# Side-chain substitutions in a minibinder against a DUF3558 protein

The target is a DUF3558 domain-containing protein from Gammaproteobacteria.

Target sequence: MKRALATAMATALLSGAMGSAVFAAEPSLEINACELLTPAEITAAIGLPVDQGRRQDEGMSRDGQYSSTCFWTIEPGKAPDQTAPGRGRRFVILNAQRWPAGRDMAKKFLQAFHESADQGVIANQPVPRKFGDEALWWGDGLAVRKGDVSFGLSVFMPKRGEARTSALEEKLAPQILKRLDRKTAV

Starting binder, 70 residues: MSAKVTRTEIEEEPEGDRLKVTVTLETEDGRRRRYIAYMIRLDDGTYIPPFFRHPGVMVILYKRLMEEEE

Here is the predicted structure of the unmutated complex.
């Protein structure tokens, strides 16, 4: 009976291979939009104070994405100037969505801005910007995709006249992308 | 995808502390699509749009915050 030696060697090899696989973990789809920008960063970009931010997540959808929203009030506690455009409402809104990997759903979401323009719901075609893998300025906000993550950022601070630029959103987008890279690399 | 939206209807109905907003888009072929969103009420009585799955509906709701026609 010479089977004892073969059995012992097979057992030792299986133990080594299984140990390496145990450390792989699937990433969570949850994302917290309020962690992607700080009040200090927003203040530095816009020149005005903001509050600490208010998180309002939709959470997991039936389509499988996680959606998180954060709102910061600009100049909290100051009465709105009702003679100003938008009746003096001023805020920063960030929505971040993490989509199921490898299904191009974040890409389809950005393309839906173009489809909405084709349908006449958005007056003009979104203008491309150079952030992440794809970015669009739709007129009041910046939409950005990096892999299977998308975000929408708006500095809602309407001014009388032609203040229709993405300059403030573009100041903030690199920091959001930097934090997203840290989370997806883990 | 190329079918133009020829009519937009927005209906608002309070539901507790939320505002239910029904956006109906009618395309030139007569088809109608209805989207329901729940706006979030702030302490000062104003409403802000939540995230919404249809970017065009999100843009419509944002434009309503501005209360400008142009």
């Amino acid at each position: 009976m010479k089977r004892a030696l073969a059995t012992a060697m097979a057992t030792a090899l299986l133990s080594g291979a299984m140990g390496s696989a145990v450390f792989a973990a699937e990433p969570s789809l949850e994302i917290n939009a309020c962690e992607l920008l700080t009040p200090a960063e927003i203040t530095a970009a816009i020149g005005l104070p903001v509050d600490q931010g208010r998180r309002q997540d939709e959470g997991m959808s039936r389509d499988g994405q996680y959606s998180s929203t954060c709102f910061w009030t600009i100049e909290p506690g100051k009465a709105p100037d009702q003679t100003a455009p938008g009746r003096g409402r001023r805020f920063v809104i960030l929505n971040a969505q993490r989509w199921p990997a490898g299904r191009d759903m974040a890409k389809k979401f950005l393309q839906a801005f173009h489809e909405s323009a084709d349908q006449g719901v958005i007056a003009n075609q979104p203008v491309p910007r150079k952030f992440g893998d794809e970015a669009l300025w739709w007129g009041d906000g910046l939409a950005v995709r990096k892999g299977d993550v998308s975000f929408g950022l708006s500095v809602f601070m309407p001014k009388r006249g032609e203040a229709r630029t993405s300059a403030l959103e573009e100041k903030l987008a690199p920091q959001i992308l930097k934090r997203l890279d840290r989370k997806t690399a883990v | 995808m190329s079918a133009k939206v020829t009519r937009t209807e927005i209906e608002e109905e309070p539901e507790g502390d939320r505002l239910k907003v029904t956006v109906t888009l009618e395309t030139e072929d007569g088809r109608r699509r209805r989207y329901i969103a729940y706006m979030i009420r702030l302490d000062d009585g104003t409403y802000i749009p939540p995230f919404f799955r249809h970017p065009g509906v999100m843009v419509i709701l944002y434009k309503r915050l501005m209360e400008e026609e142009e």

The site spans a sheet bearing target Phe71, Phe91 and Phe156, a helix bearing Phe109 and Phe113, and loops bearing Val121, Ile122 and Trp138. Charged target residues, including Arg89 and Asp140, accompany these hydrophobic groups.

All structures and binding outcomes are computational predictions, not experimental measurements. Each design modifies the baseline, the best sequence so far.

## Design 1: V59D/I60K/L65I

In the binder's helix, Val59 contacts target Ile122 and Trp138, Ile60 meets target Val121, and Leu65 rests against target Phe91 and Phe156. With these substitutions, the modelled interface deteriorates. Asp59 sits near target Asp140, and Ile65 loses both phenylalanine contacts, so charge repulsion and poorer packing may both contribute.

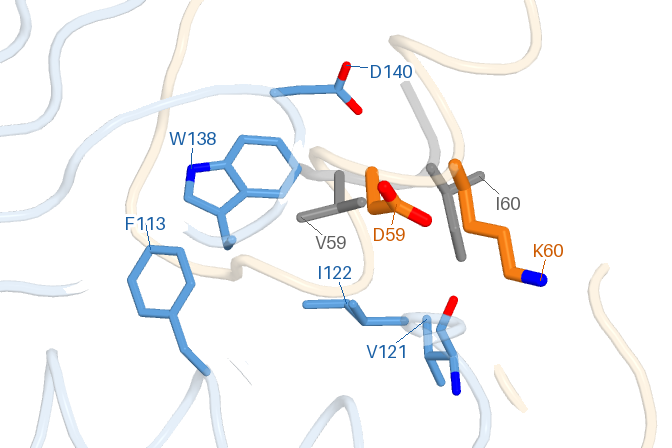
V59D and I60K near target Val121, Trp138 and Asp140, with old side chains gray, new ones orange and target residues blue. Only one of the repeated predictions is pictured each time, with dashes for its possible hydrogen bonds; only those that persist from model to model count as bonds in the text.

## Design 2: V59A

Binder Val59, against target Ile122 and Trp138, now changes alone. The design is more likely to bind, by the model, and becomes the baseline. Alanine keeps both contacts, while the backbones of binder Ala3 and Tyr47 gain hydrogen bonds to target Gln119 and Arg89, respectively. A smaller, helix-favoring residue may let the binder settle better.

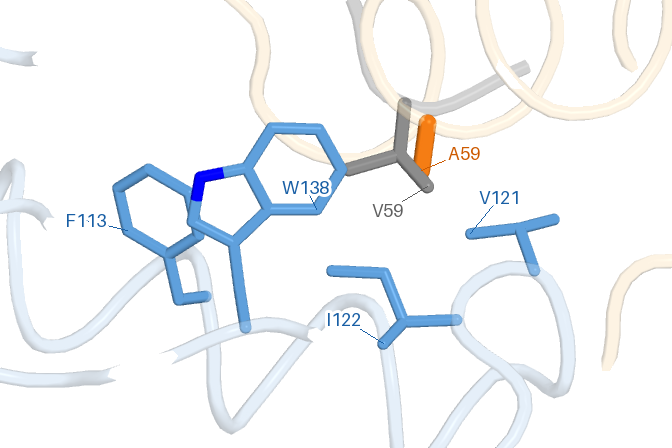
V59A beside target Ile122 and Trp138.

## Design 3: T8V/F51S/R53F

Binder Thr8 has no lasting target contact. In a binder loop, Phe51 lies against target Asn95, Phe109 and Gly152, and Arg53 hydrogen-bonds to target Ser61. The modelled interface deteriorates. Although Phe53 reaches target Glu58, Ser51 only grazes the surface, suggesting that removing the ring at 51 leaves a gap.

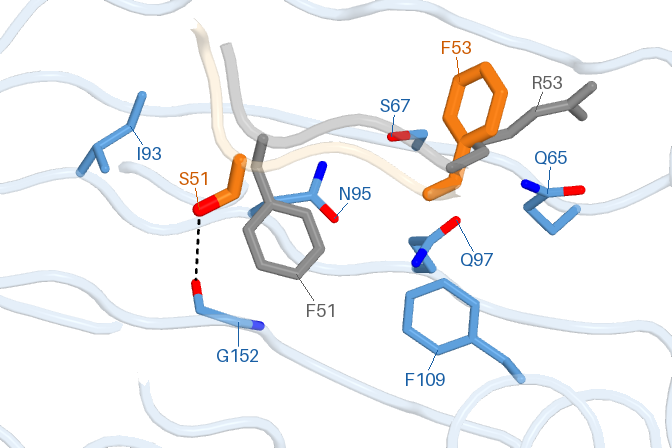
F51S and R53F near target Asn95, Phe109 and Gly152.

## Design 4: I40F/R53F/Y62R

Binder Ile40 contacts target Gln56 and Phe71, Arg53 bonds to target Ser61, and Tyr62 nestles among target Phe91, Trp138, Asp140 and Phe156. By the model, binding becomes far less likely. The binder shifts, and Phe40 loses target Phe71. Arg62 makes hydrogen bonds but loses both phenylalanines and approaches the like charge of target Arg164, probably a poor exchange.

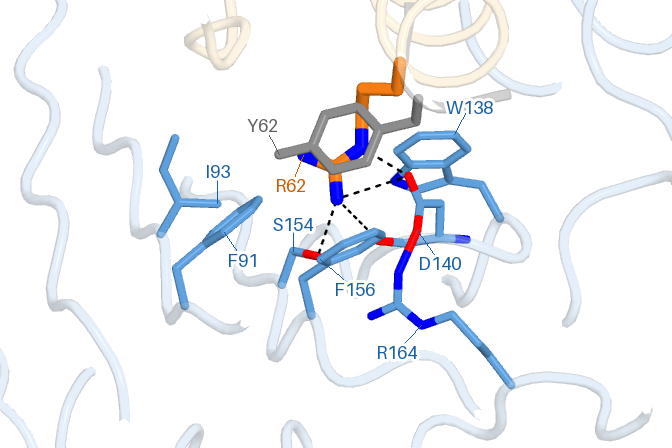
Y62R among target Phe91, Trp138, Phe156 and Arg164.

## Design 5: V5N/R53L/E68W

Binder Val5 touches target Gln119 and Val121, Arg53 bonds to target Ser61, and Glu68 forms a salt bridge with target Arg89. The modelled interface deteriorates sharply. Leu53 and Trp68 make only glancing contacts, and Asn5 places a polar group against target Val121. The lost salt bridge is one plausible cause.

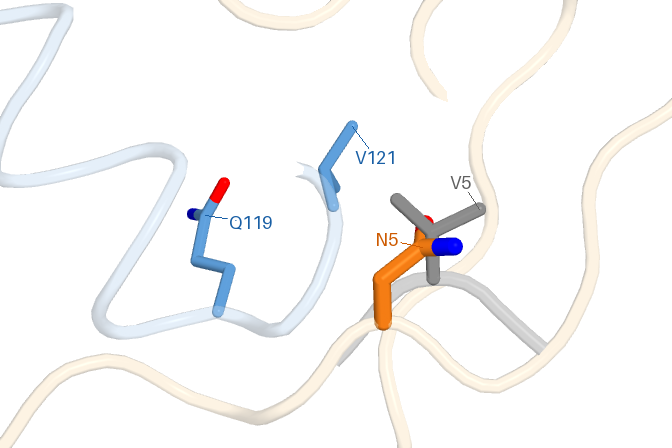
V5N beside target Gln119 and Val121.

## Design 6: Y38H/M39L/I60L

Binder Tyr38 and Met39 brush target Gln56, while Ile60 rests on target Val121. This combination is less likely to bind, by the model. All three replacements keep the same contacts, which leaves the result without a clear explanation.

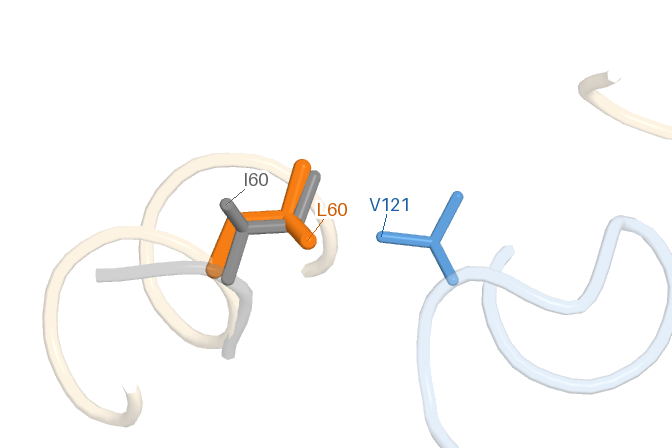
I60L beside target Val121.

## Design 7: K4H/R53V/E69F

Binder Lys4 hydrogen-bonds to the backbone of target Asp118, Arg53 bonds to target Ser61, and Glu69 has no steady partner. The modelled interface is essentially unchanged in quality, so the baseline stays. His4 bonds to the backbone of target Gln119, while Val53 and Phe69 only skim the target. Packing gained at binder Phe51 may offset losses elsewhere.

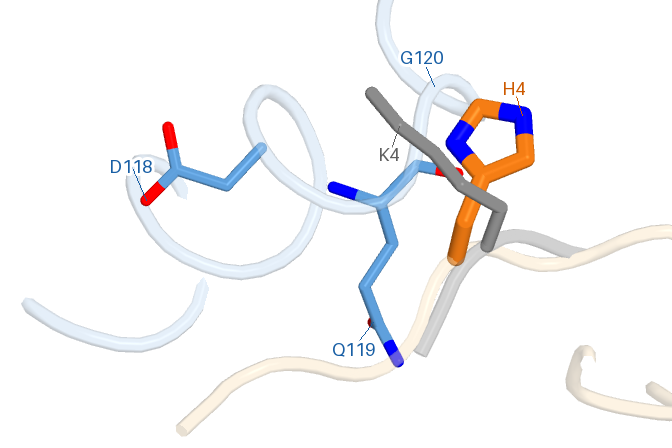
K4H beside target Asp118 and Gln119.

## Design 8: I40F/P49F/A59F

Binder Ile40 meets target Gln56 and Phe71, Pro49 grazes target Ile93, and Ala59 contacts target Ile122 and Trp138. Three phenylalanines make binding much less likely, by the model. Phe40 loses target Phe71, Phe59 additionally reaches target Val121, and the binder moves. The added bulk may prevent its earlier seating.

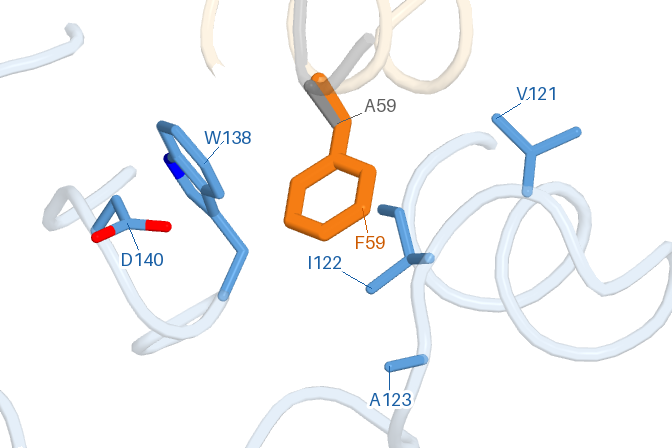
A59F near target Val121, Ile122 and Trp138.

## Design 9: L25M/I40L/T46S

In the binder's strands, Leu25 lacks a steady target contact, Ile40 meets target Gln56 and Phe71, and Thr46 brushes target Arg89. The modelled interface improves, and all three substitutions join V59A in the baseline. Leu40 adds target Ile93, Ser46 settles against target Arg89, and Met25 grazes target Val121. Leucine's different branching may fit the sheet better, although its contribution is not isolated.

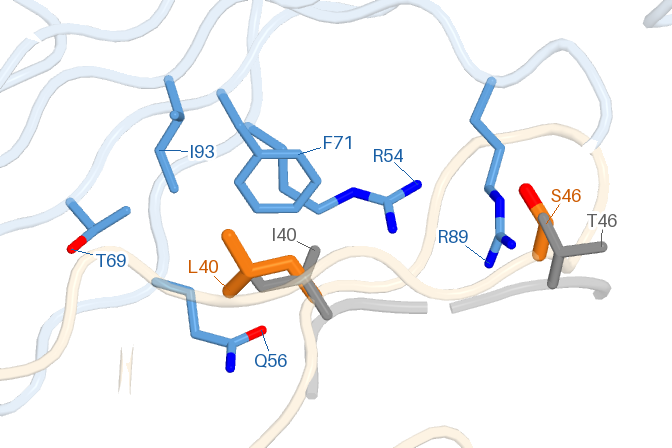
I40L and T46S near target Phe71, Arg89 and Ile93.

## Design 10: R53S

Binder Arg53 now bonds to the backbone of target Gly59 and touches target Ser61 and Gln65. With serine, the design is about as likely to bind, by the model, and the baseline stands. Ser53 makes only faint contacts, suggesting that the arginine's interactions are dispensable or offset by repacking around binder Phe51.

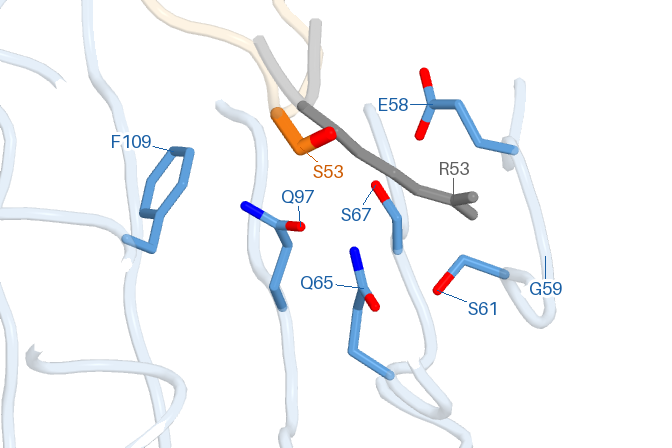
R53S near target Gly59, Ser61 and Gln65.

## Design 11: R53F/M66R/E69A

Binder Arg53, with those same partners, changes alongside Met66, which contacts target Phe156 and Pro158, and Glu69, which grazes target Arg87. The modelled interface improves, and all three substitutions are carried forward.

Arg66 retains target Phe156 and forms a salt bridge with target Asp140, pairing a hydrocarbon stem with a charged tip. Ala69 lies against target Thr83 and Arg87, and its backbone bonds to target Arg160. These seem likelier contributors than Phe53, which hardly reaches target Phe109.

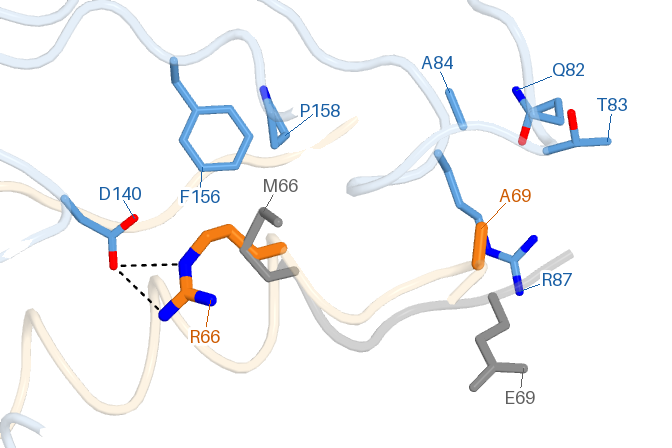
M66R and E69A near target Thr83, Arg87, Asp140 and Phe156.

## Design 12: R41L/I48D/E70R

The backbone of binder Arg41 bonds to target Arg54, Ile48 rests on target Phe71 and Phe91, and Glu70 skims target Pro85 and Arg160. The modelled interface deteriorates greatly. The binder shifts and Leu41 loses contact. Asp48 gains a salt bridge to target Arg54, but placing a carboxylate on an aromatic patch probably costs more than it returns.

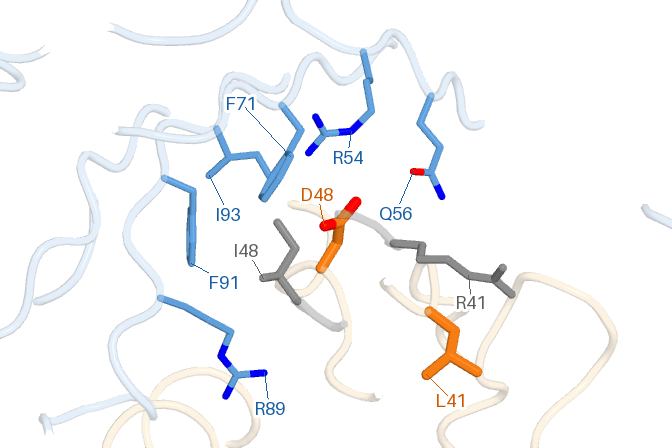
I48D and R41L near target Arg54, Phe71 and Phe91.

## Design 13: Y47L/F52V/R66M

The backbones of binder Tyr47 and Phe52 bond to target Arg89 and Gln97, respectively. Phe52 also contacts target Glu58 and Asn95, and Arg66 pairs with target Asp140. By the model, this design is far less likely to bind. All these interactions disappear as the binder moves. Met66 was present in earlier baselines, so its return may explain only part of the decline.

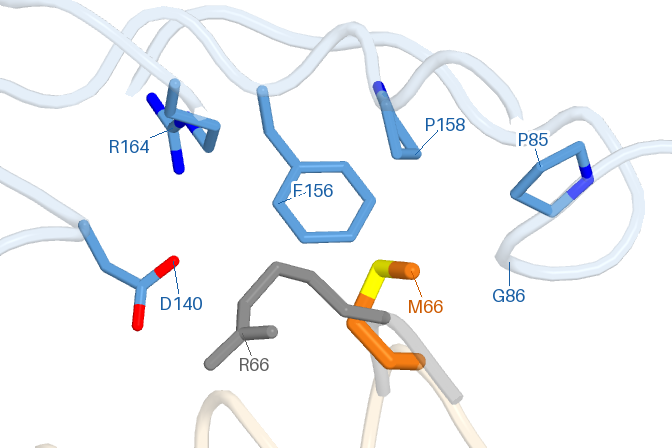
R66M near target Asp140, Phe156 and Pro158.

## Design 14: L40N/F51Y/E70L

Binder Leu40 contacts target Gln56 and Phe71, Phe51 sits among target Ile93, Trp138 and Gly152 to Ser154, and Glu70 makes only glancing contacts. The modelled interface deteriorates. All three replacements gain hydrogen bonds, but Asn40 loses target Phe71, and two binder interactions with target Arg54 disappear. The new bonds may not repay the cost of burying polar groups.

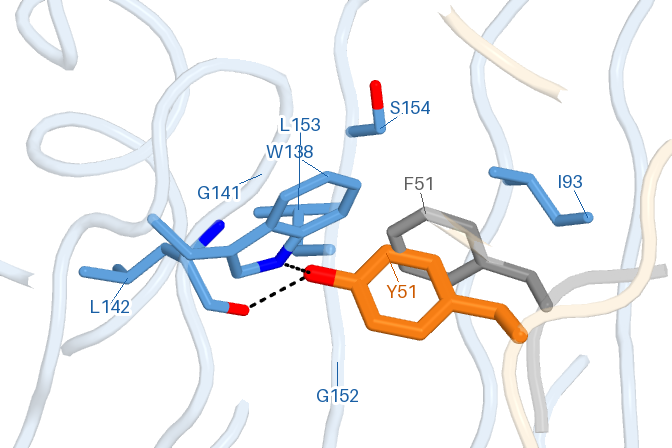
F51Y among target Ile93, Trp138 and Leu142.

## Design 15: L42I/F52K/A69S

Binder Leu42 touches target Phe71 and Arg89, Phe52 engages target Glu58, Asn95 and Gln97, and Ala69 meets target Thr83, Arg87 and Arg160. Binding becomes much less likely, by the model. Ile42 preserves its contacts, but Lys52 keeps only target Glu58, and Ser69 only target Arg87. Together with design 13, this suggests a role for the ring at 52.

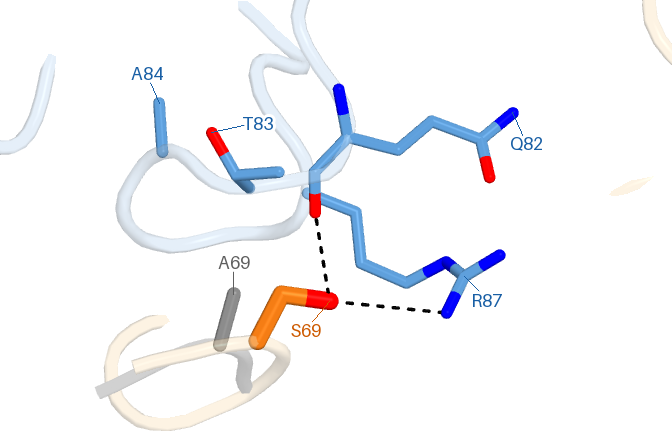
A69S near target Thr83 and Arg87.

## The resulting binder and what the target wants

Design 11 is the best overall. It carries L25M/I40L/T46S/R53F/V59A/M66R/E69A and is far more likely to bind than the starting sequence, by the model.

Final sequence: MSAKVTRTEIEEEPEGDRLKVTVTMETEDGRRRRYIAYMLRLDDGSYIPPFFFHPGVMAILYKRLREEAE

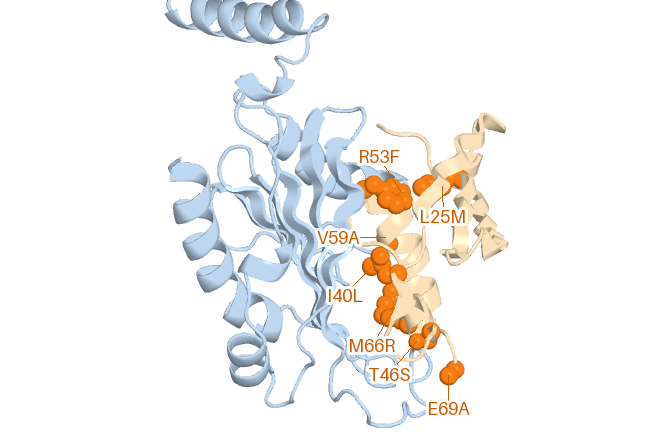
The final complex, with the target pale blue, the binder pale orange and side chains that differ from the start as orange spheres.

The predictions favor hydrophobic coverage of the target's sheet by binder Leu40, Ile48, Phe51, Phe52, Tyr62 and Leu65. Binder Pro55 and Met58, never varied, cover the target's helix, while Val5 and Ile60 meet target Val121. Position 59 favors a small side chain, and alanine there is the only improvement traced to a single substitution.

Around this core, the predictions favor complementary charges: binder Arg66 opposite target Asp140, and binder Glu68 opposite target Arg89. Serine seems to suit binder position 46 and alanine position 69, while position 53 appears tolerant.

The combined substitutions suggest avoiding bulk or negative charge at binder position 59, charge at 48 or 62, and loss of the rings at 51 and 52. In these models, extra hydrogen bonds are a poor substitute for well-fitted hydrophobic packing.